An arginine stands at the edge of a leucine-rich helical surface on our target, the Mu-like prophage protein gp16 from Campylobacter. It offers a binder both a positive charge and a long stem to lean against. No experiment was performed: all structures and outcomes here were computed.

Target: MTKTDIEALKKDYIKLIQTLKTSKFPDDDSRYMYMQANFGKTSLKDMNIDELRTMLDFLGGRLWHRKKKNPNEKATKKQIIMMGEIWKEVARNKTGLALRNFVARVCKRSAPLHLEYLNKEEASTVIIALRRWKNAEQQRDI

Starting 80-residue minibinder: NESGRFSEPVVIFAIRLMQAIDDFENPESARKKFKSAVKFGKKMFANNPKERRRARKLLRIILRIFRFFDPDFDYDEDDF

Co-folded model of the target and the binder:
Amino acid sequence: MTKTDIEALKKDYIKLIQTLKTSKFPDDDSRYMYMQANFGKTSLKDMNIDELRTMLDFLGGRLWHRKKKNPNEKATKKQIIMMGEIWKEVARNKTGLALRNFVARVCKRSAPLHLEYLNKEEASTVIIALRRWKNAEQQRDI
Amino acid sequence: NESGRFSEPVVIFAIRLMQAIDDFENPESARKKFKSAVKFGKKMFANNPKERRRARKLLRIILRIFRFFDPDFDYDEDDF
Repeated sequence: MTKTDIEALKKDYIKLIQTLKTSKFPDDDSRYMYMQANFGKTSLKDMNIDELRTMLDFLGGRLWHRKKKNPNEKATKKQIIMMGEIWKEVARNKTGLALRNFVARVCKRSAPLHLEYLNKEEASTVIIALRRWKNAEQQRDI
Repeated sequence: NESGRFSEPVVIFAIRLMQAIDDFENPESARKKFKSAVKFGKKMFANNPKERRRARKLLRIILRIFRFFDPDFDYDEDDF
């Protein structure tokens, strides 16, 4: 395979991601936070094919057979802080039990006792759900 | 809101097409999976021409990706 062939493939993956991005991300900031947390990058053009495919699989959710590069990689401290901050903004019941119940519903599994045991993709999913909730509350005030 | 969110069925369709590409080392298996995903999509979007049009856009992109791995795959996208 030539470098030109690889760049053409990459462009097609980017095009596919750009077409599908709103299926999961309620806004661009959610996408940037996901990319930064999971790949350390803020531009699709900087991502390699494996990273682009991982992002595409994330857009598809749990119905995909995913090849995870680091399936047990823990959520970052930044992700954990973000979850807590958005939770305080949107939740009426701010208890740890209520947050864990929300996490369990979103991740469709038992939530760990400590949210630091979520992996990066799970934490991204929770943050996206919380931002959707926050955005919906802001639209109701209009 | 067509520029906003794709429906879950359109996303599922794209996923099933991309899963066929994971079998690229076995071209006959990959081709069968791709065609099966297309049949699934025809049924899913039979009564929804808007969603079918959106699905066709994704099919075209994914077919180019598929042909990167299997250049000899002779699929007529107009069949969808």

The binder's opening loop lay beside target Thr22, its first helix reached that arginine, Arg53, and its third helix covered target Leu9, Asp12 and Leu16. Each round mutated the binder's baseline, the best design up to then.

## Round 1: the opening loop

Phe6Ile was far superior by the score and became the baseline. Phenylalanine had rested only on target Thr19. Isoleucine also reached target Leu20 and Ser23, and its backbone hydrogen-bonded to Thr22. The compact, branched side chain probably let the loop settle closer.

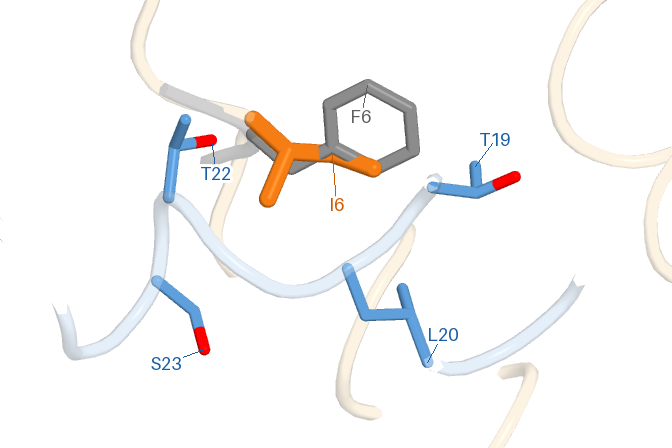
Phe6Ile by target Thr19, Leu20, Thr22 and Ser23, with the old side chain gray, the new orange and the target blue. Here and below, any dashes link polar atoms that lie close in one sampled model; the text counts only contacts that most of the models share.

## Round 2: rings across the interface

With Arg5His/Met18Trp/Asp22Phe/Ile61Trp, the modelled interaction got much weaker. The binder shifted, and its loop lost contacts. Its Trp18 and Phe22 found new partners but gave up target Arg53, while Trp61 left target Asp12 and Leu16 for Lys15. The combined bulk may have been too much.

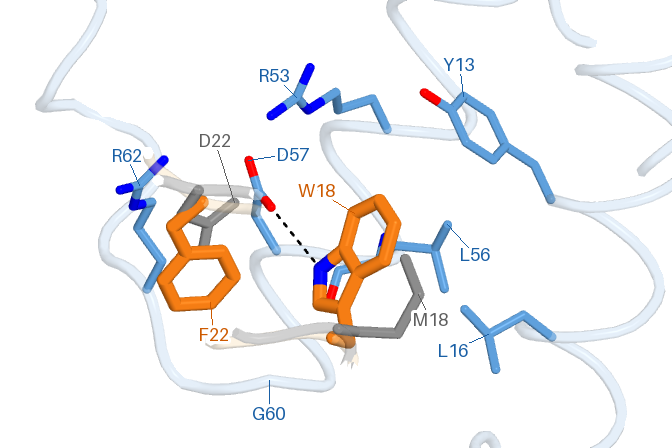
Met18Trp and Asp22Phe near target Tyr13, Arg53 and Asp57, with the old binder superimposed on the new pose.

## Round 3: positions 19 and 69

Gln19Asp/Phe69Tyr strengthened the modelled interaction and was kept. In the first helix, glutamine had leaned on target Trp64; aspartate formed salt bridges with target Arg53 and Arg62. Binder Tyr69 only grazed the surface, so charge pairing was the likelier cause, though neither mutation was tested alone.

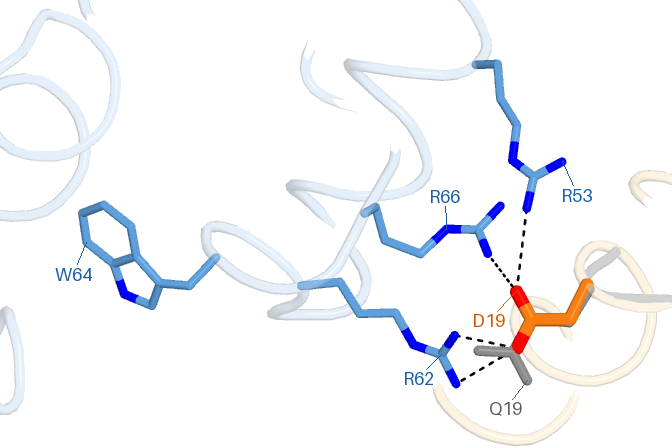
Gln19Asp with target Arg53, Arg62 and Trp64.

## Round 4: the loop and both contact helices

Glu2Ile/Arg5Pro/Ile15Phe/Ile62Ala was inferior by the score. Binder Phe15 added contacts with target Leu20 and Leu59, but Pro5 lost the hydrogen bond to target Ser23, and Ala62 fell short of target Leu16. Those losses may have outweighed the extra packing.

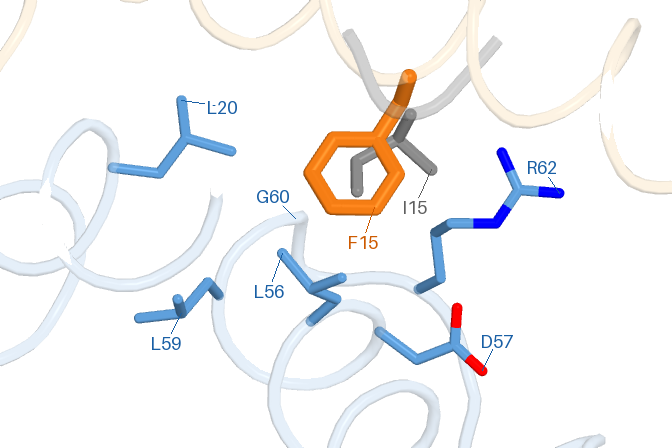
Ile15Phe among target Leu20, Leu56, Leu59 and Arg62.

## Round 5: the first helix

Ile12Glu/Ile15Phe left the score about level and was not kept. Binder position 12 had no lasting contact either way. Phe15 again spread over the target leucines, while binder Asp19 lost its bridge to target Arg53. More contact did not mean stronger predicted binding.

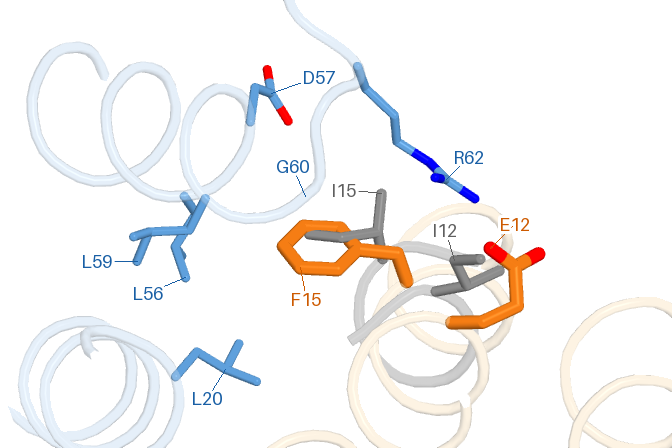
Ile12Glu and Ile15Phe near target Leu20, Leu59 and Gly60.

## Round 6: the third helix

Arg64Lys/Phe68Glu proved far inferior by the score. Binder Arg64 had paired with target Asp12, and Phe68 had covered target Asp5 and Leu9. The variant could not be placed reliably, so its contacts were unknown. An acid beside that aspartate and leucine was a plausible culprit.

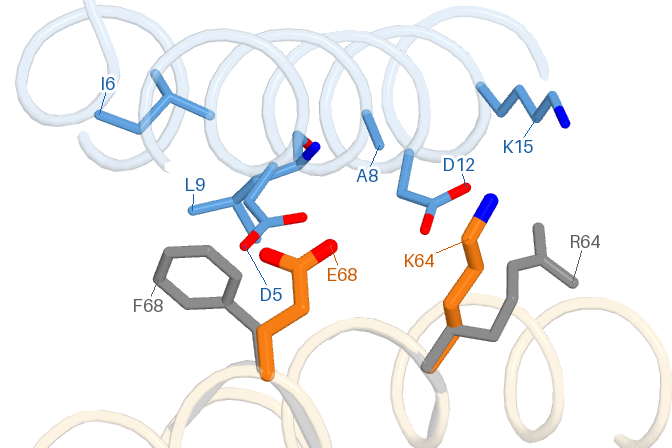
Arg64Lys and Phe68Glu, overlaid on the earlier pose, near target Asp5, Leu9 and Asp12.

## Round 7: hydrophobic positions

After Ile6Val/Ile15Arg/Met18Leu/Ile62Asn, the modelled interaction was essentially unchanged, and the baseline stayed. Binder Val6 retained target Leu20 and the Thr22 hydrogen bond, Leu18 still met target Arg53, and Asn62 still touched target Leu16. Binder Arg15 hydrogen-bonded to target Gly60's backbone, perhaps offsetting repulsion from target Arg62.

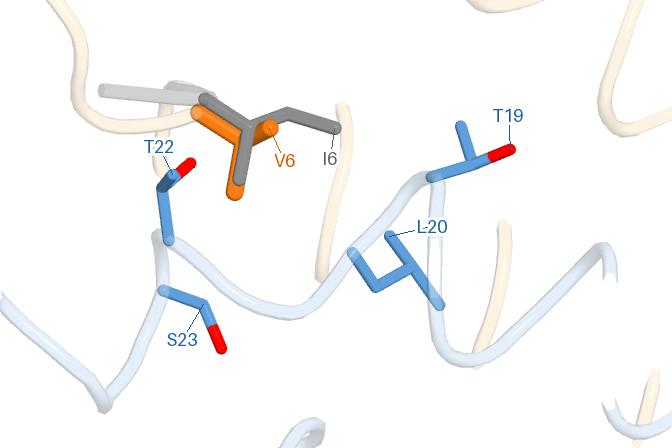
Ile6Val beside target Thr19, Leu20, Thr22 and Ser23.

## Round 8: the loop glycine

Gly4Leu made no real difference to the score and was set aside. Glycine had brushed target Thr22. Leucine hydrogen-bonded to it through the backbone, which needs no particular side chain, while binder Arg5 stopped resting there.

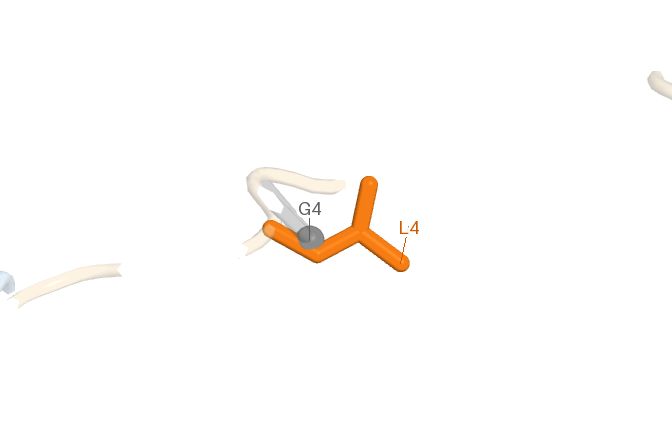
Gly4Leu, with no target residue close enough to draw.

## Round 9: two charged positions

The modelled interaction weakened sharply with Asp22Tyr/Arg64Glu. Binder Tyr22 replaced salt bridges to target Arg53 and Lys67 with packing and a hydrogen bond to target Asp57. Binder Glu64 put a negative charge beside target Asp12, arginine's former partner. Either disruption could have been responsible.

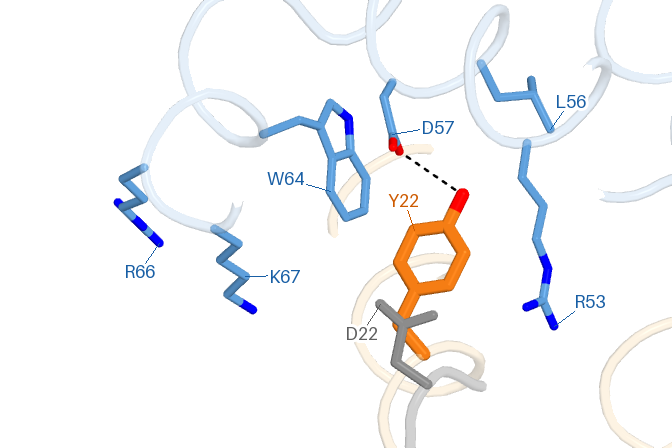
Asp22Tyr near target Arg53, Asp57, Trp64 and Lys67.

## Round 10: positions 5 and 61

Arg5Tyr/Ile61Met scored much like the baseline, which remained. Binder Tyr5 lost the hydrogen bond to target Ser23, suggesting that bond was dispensable. Met61 exchanged target Asp12 for Lys15 but preserved the hydrophobic contact with Leu16.

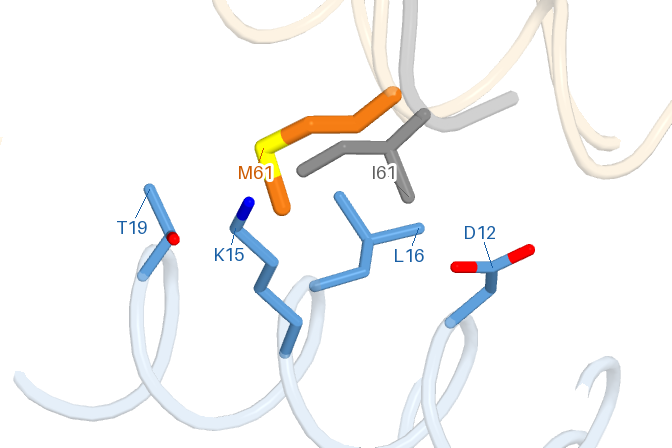
Ile61Met by target Asp12, Lys15 and Leu16.

## Round 11: positions 54 and 58

Arg54His/Leu58Ile held the modelled interaction steady and was not adopted. Binder position 54 stayed off the target. Ile58 kept leucine's contacts with target Thr19 and Leu20 and added Leu16, so either isomer seemed to fit.

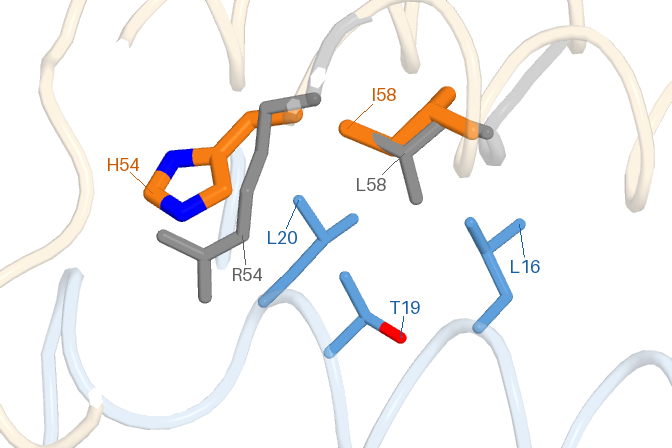
Arg54His and Leu58Ile near target Leu16, Thr19 and Leu20.

## Round 12: positions 15 and 18

Ile15Leu/Met18Ala came out inferior by the score. Binder Met18 had spanned target Tyr13, Leu16 and Arg53; alanine touched only Leu56. Binder Leu15 moved toward target Leu20 and Leu59 as the pose shifted. Losing methionine's reach probably left the interface underfilled.

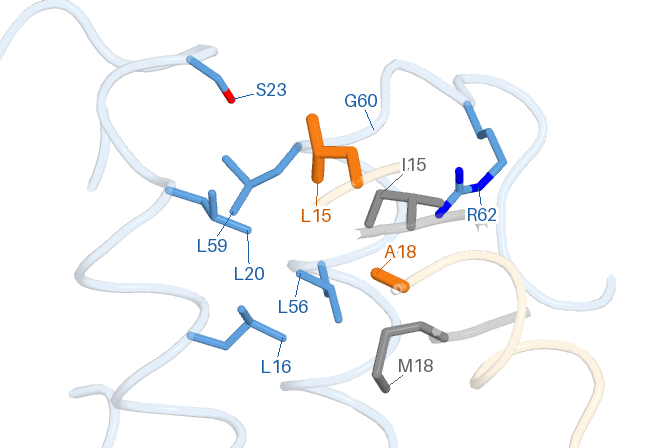
Ile15Leu and Met18Ala near target Leu16, Leu20, Leu56 and Leu59.

## Round 13: the periphery

Asn1Ser/Ile12Glu/Lys57Tyr/Glu77Val was superior by the score and became the baseline. Binder Tyr57 lay against target Thr19, where lysine had made no lasting contact. Binder Glu12 skimmed target Arg62, and positions 1 and 77 stayed clear. The ring's packing may have helped, but its contribution was not isolated.

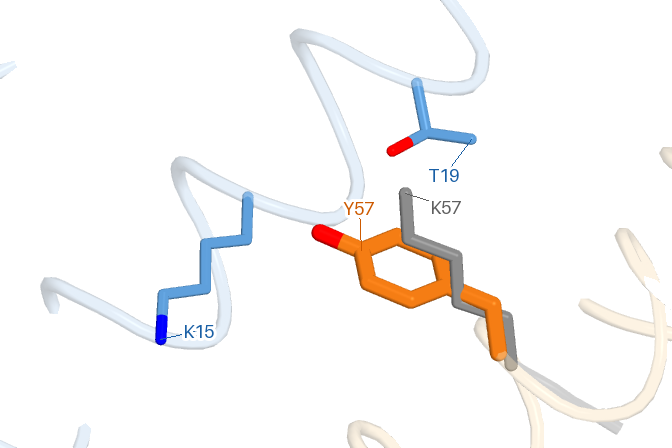
Lys57Tyr beside target Lys15 and Thr19.

## Round 14: shorter side chains

Glu2Asp/Arg5Ala/Glu12Ser/Ile62Ala weakened the modelled interaction. Binder Ala5 lost the bond to target Ser23, and Ser12 left target Arg62. As in round 4, Ala62 missed target Leu16, and this time binder Met18 lost it too. Covering that leucine appeared to matter.

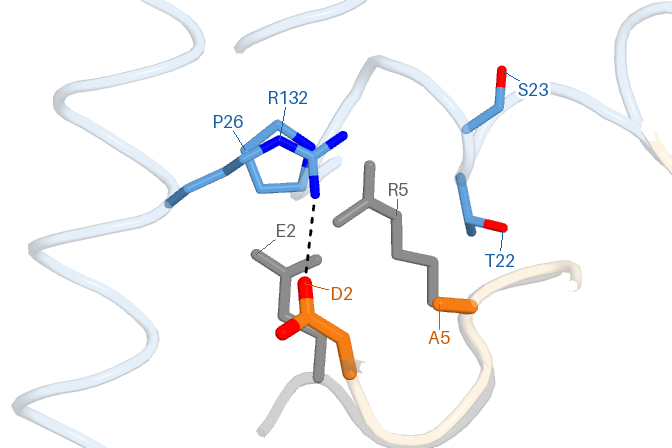
Glu2Asp and Arg5Ala near target Thr22, Ser23 and Arg132.

## Round 15: along the first helix

By the score, Glu12His/Ala14Val/Asp19Glu/Asp22Phe was inferior. Binder Val14 still touched target Leu20, but the pose moved. Binder Glu19 bridged only to target Arg62, and Phe22 lay against target Arg53 without neutralizing it. Losing both acidic partners of Arg53 was a likely cost.

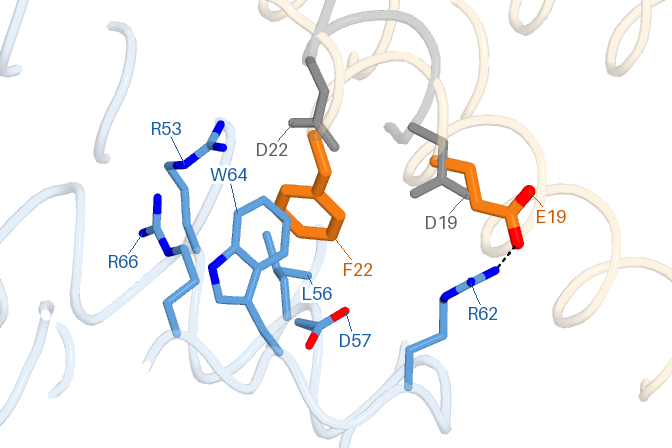
Asp19Glu and Asp22Phe near target Arg53, Asp57 and Arg62.

## Round 16: methionines

Arg54Met/Ile61Met brought no appreciable change in the modelled interaction and was dropped. Binder position 54 still only grazed target Thr19. Met61 traded target Asp12 for Thr19 while holding Lys15 and Leu16, so a flexible hydrophobic chain again seemed acceptable.

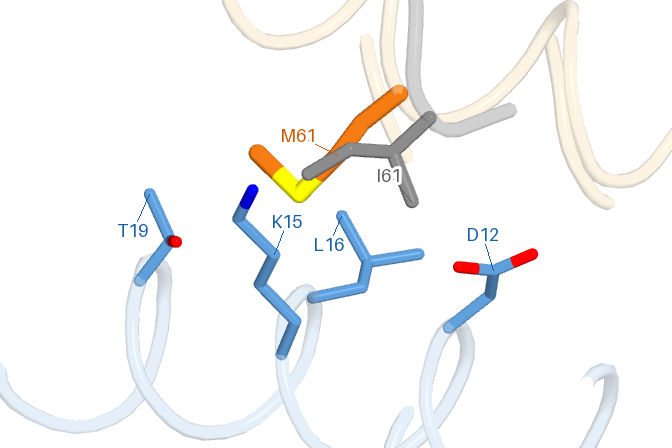
Ile61Met with target Asp12, Lys15, Leu16 and Thr19.

## Round 17: both contact helices

The modelled interaction got weaker with Glu12Asp/Ile15Val/Tyr57Ile/Leu58Arg. Binder Val15 lost target Gly60, and Ile57 lost target Thr19. Binder Arg58 hydrogen-bonded to that threonine but abandoned target Leu20. The polar gains apparently did not repay the lost packing.

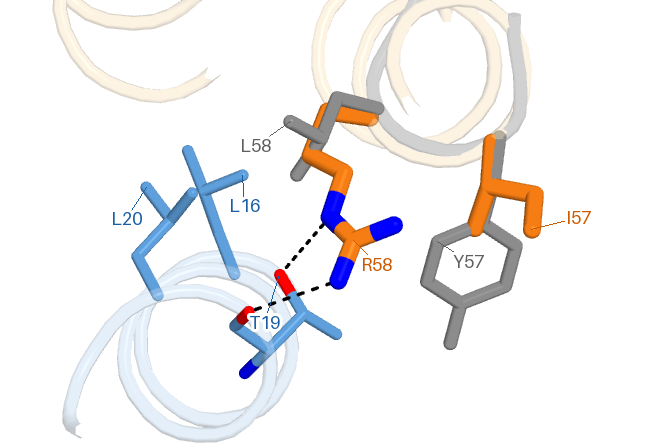
Tyr57Ile and Leu58Arg near target Leu16, Thr19 and Leu20, with the old binder superimposed on the new pose.

## What the target wanted

The best design came from round 13 and carried Asn1Ser/Phe6Ile/Ile12Glu/Gln19Asp/Lys57Tyr/Phe69Tyr/Glu77Val. It was far superior to the start by the score, with a confidently predicted interface.

Final sequence: SESGRISEPVVEFAIRLMDAIDDFENPESARKKFKSAVKFGKKMFANNPKERRRARYLLRIILRIFRFYDPDFDYDVDDF

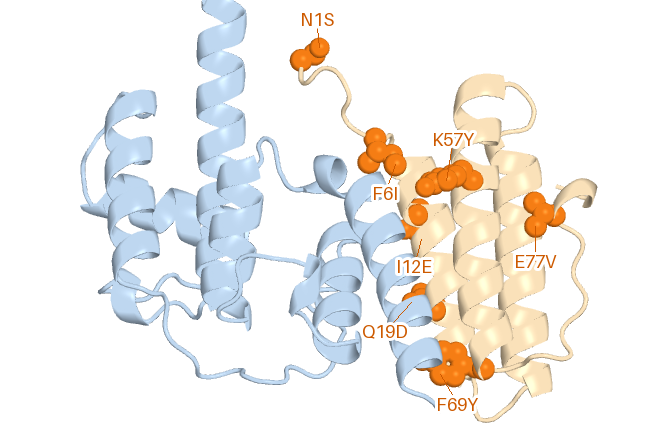
The final complex, with the target pale blue, the binder pale orange and side chains differing from the start as orange spheres.

The predictions favored medium-sized hydrophobic side chains over target Leu16, Thr19 and Leu20. Isoleucine at binder position 6 was the clearest gain, supported by leucine or isoleucine at 58, isoleucine or methionine at 61, and methionine or leucine at 18. Binder Ile62, Ile65 and Phe68 continued the cover from target Leu16 to Leu9, with Tyr57 at the rim.

Around that core, they favored complementary charges: binder Asp19 and Asp22 facing target Arg53 and Arg62, and binder Arg64 facing target Asp12. They disfavored designs with alanine at binder positions 18 or 62, an aromatic ring at 22, arginine at 58, or an acid at 64 or 68, although each of those warnings came from mutations made in combination.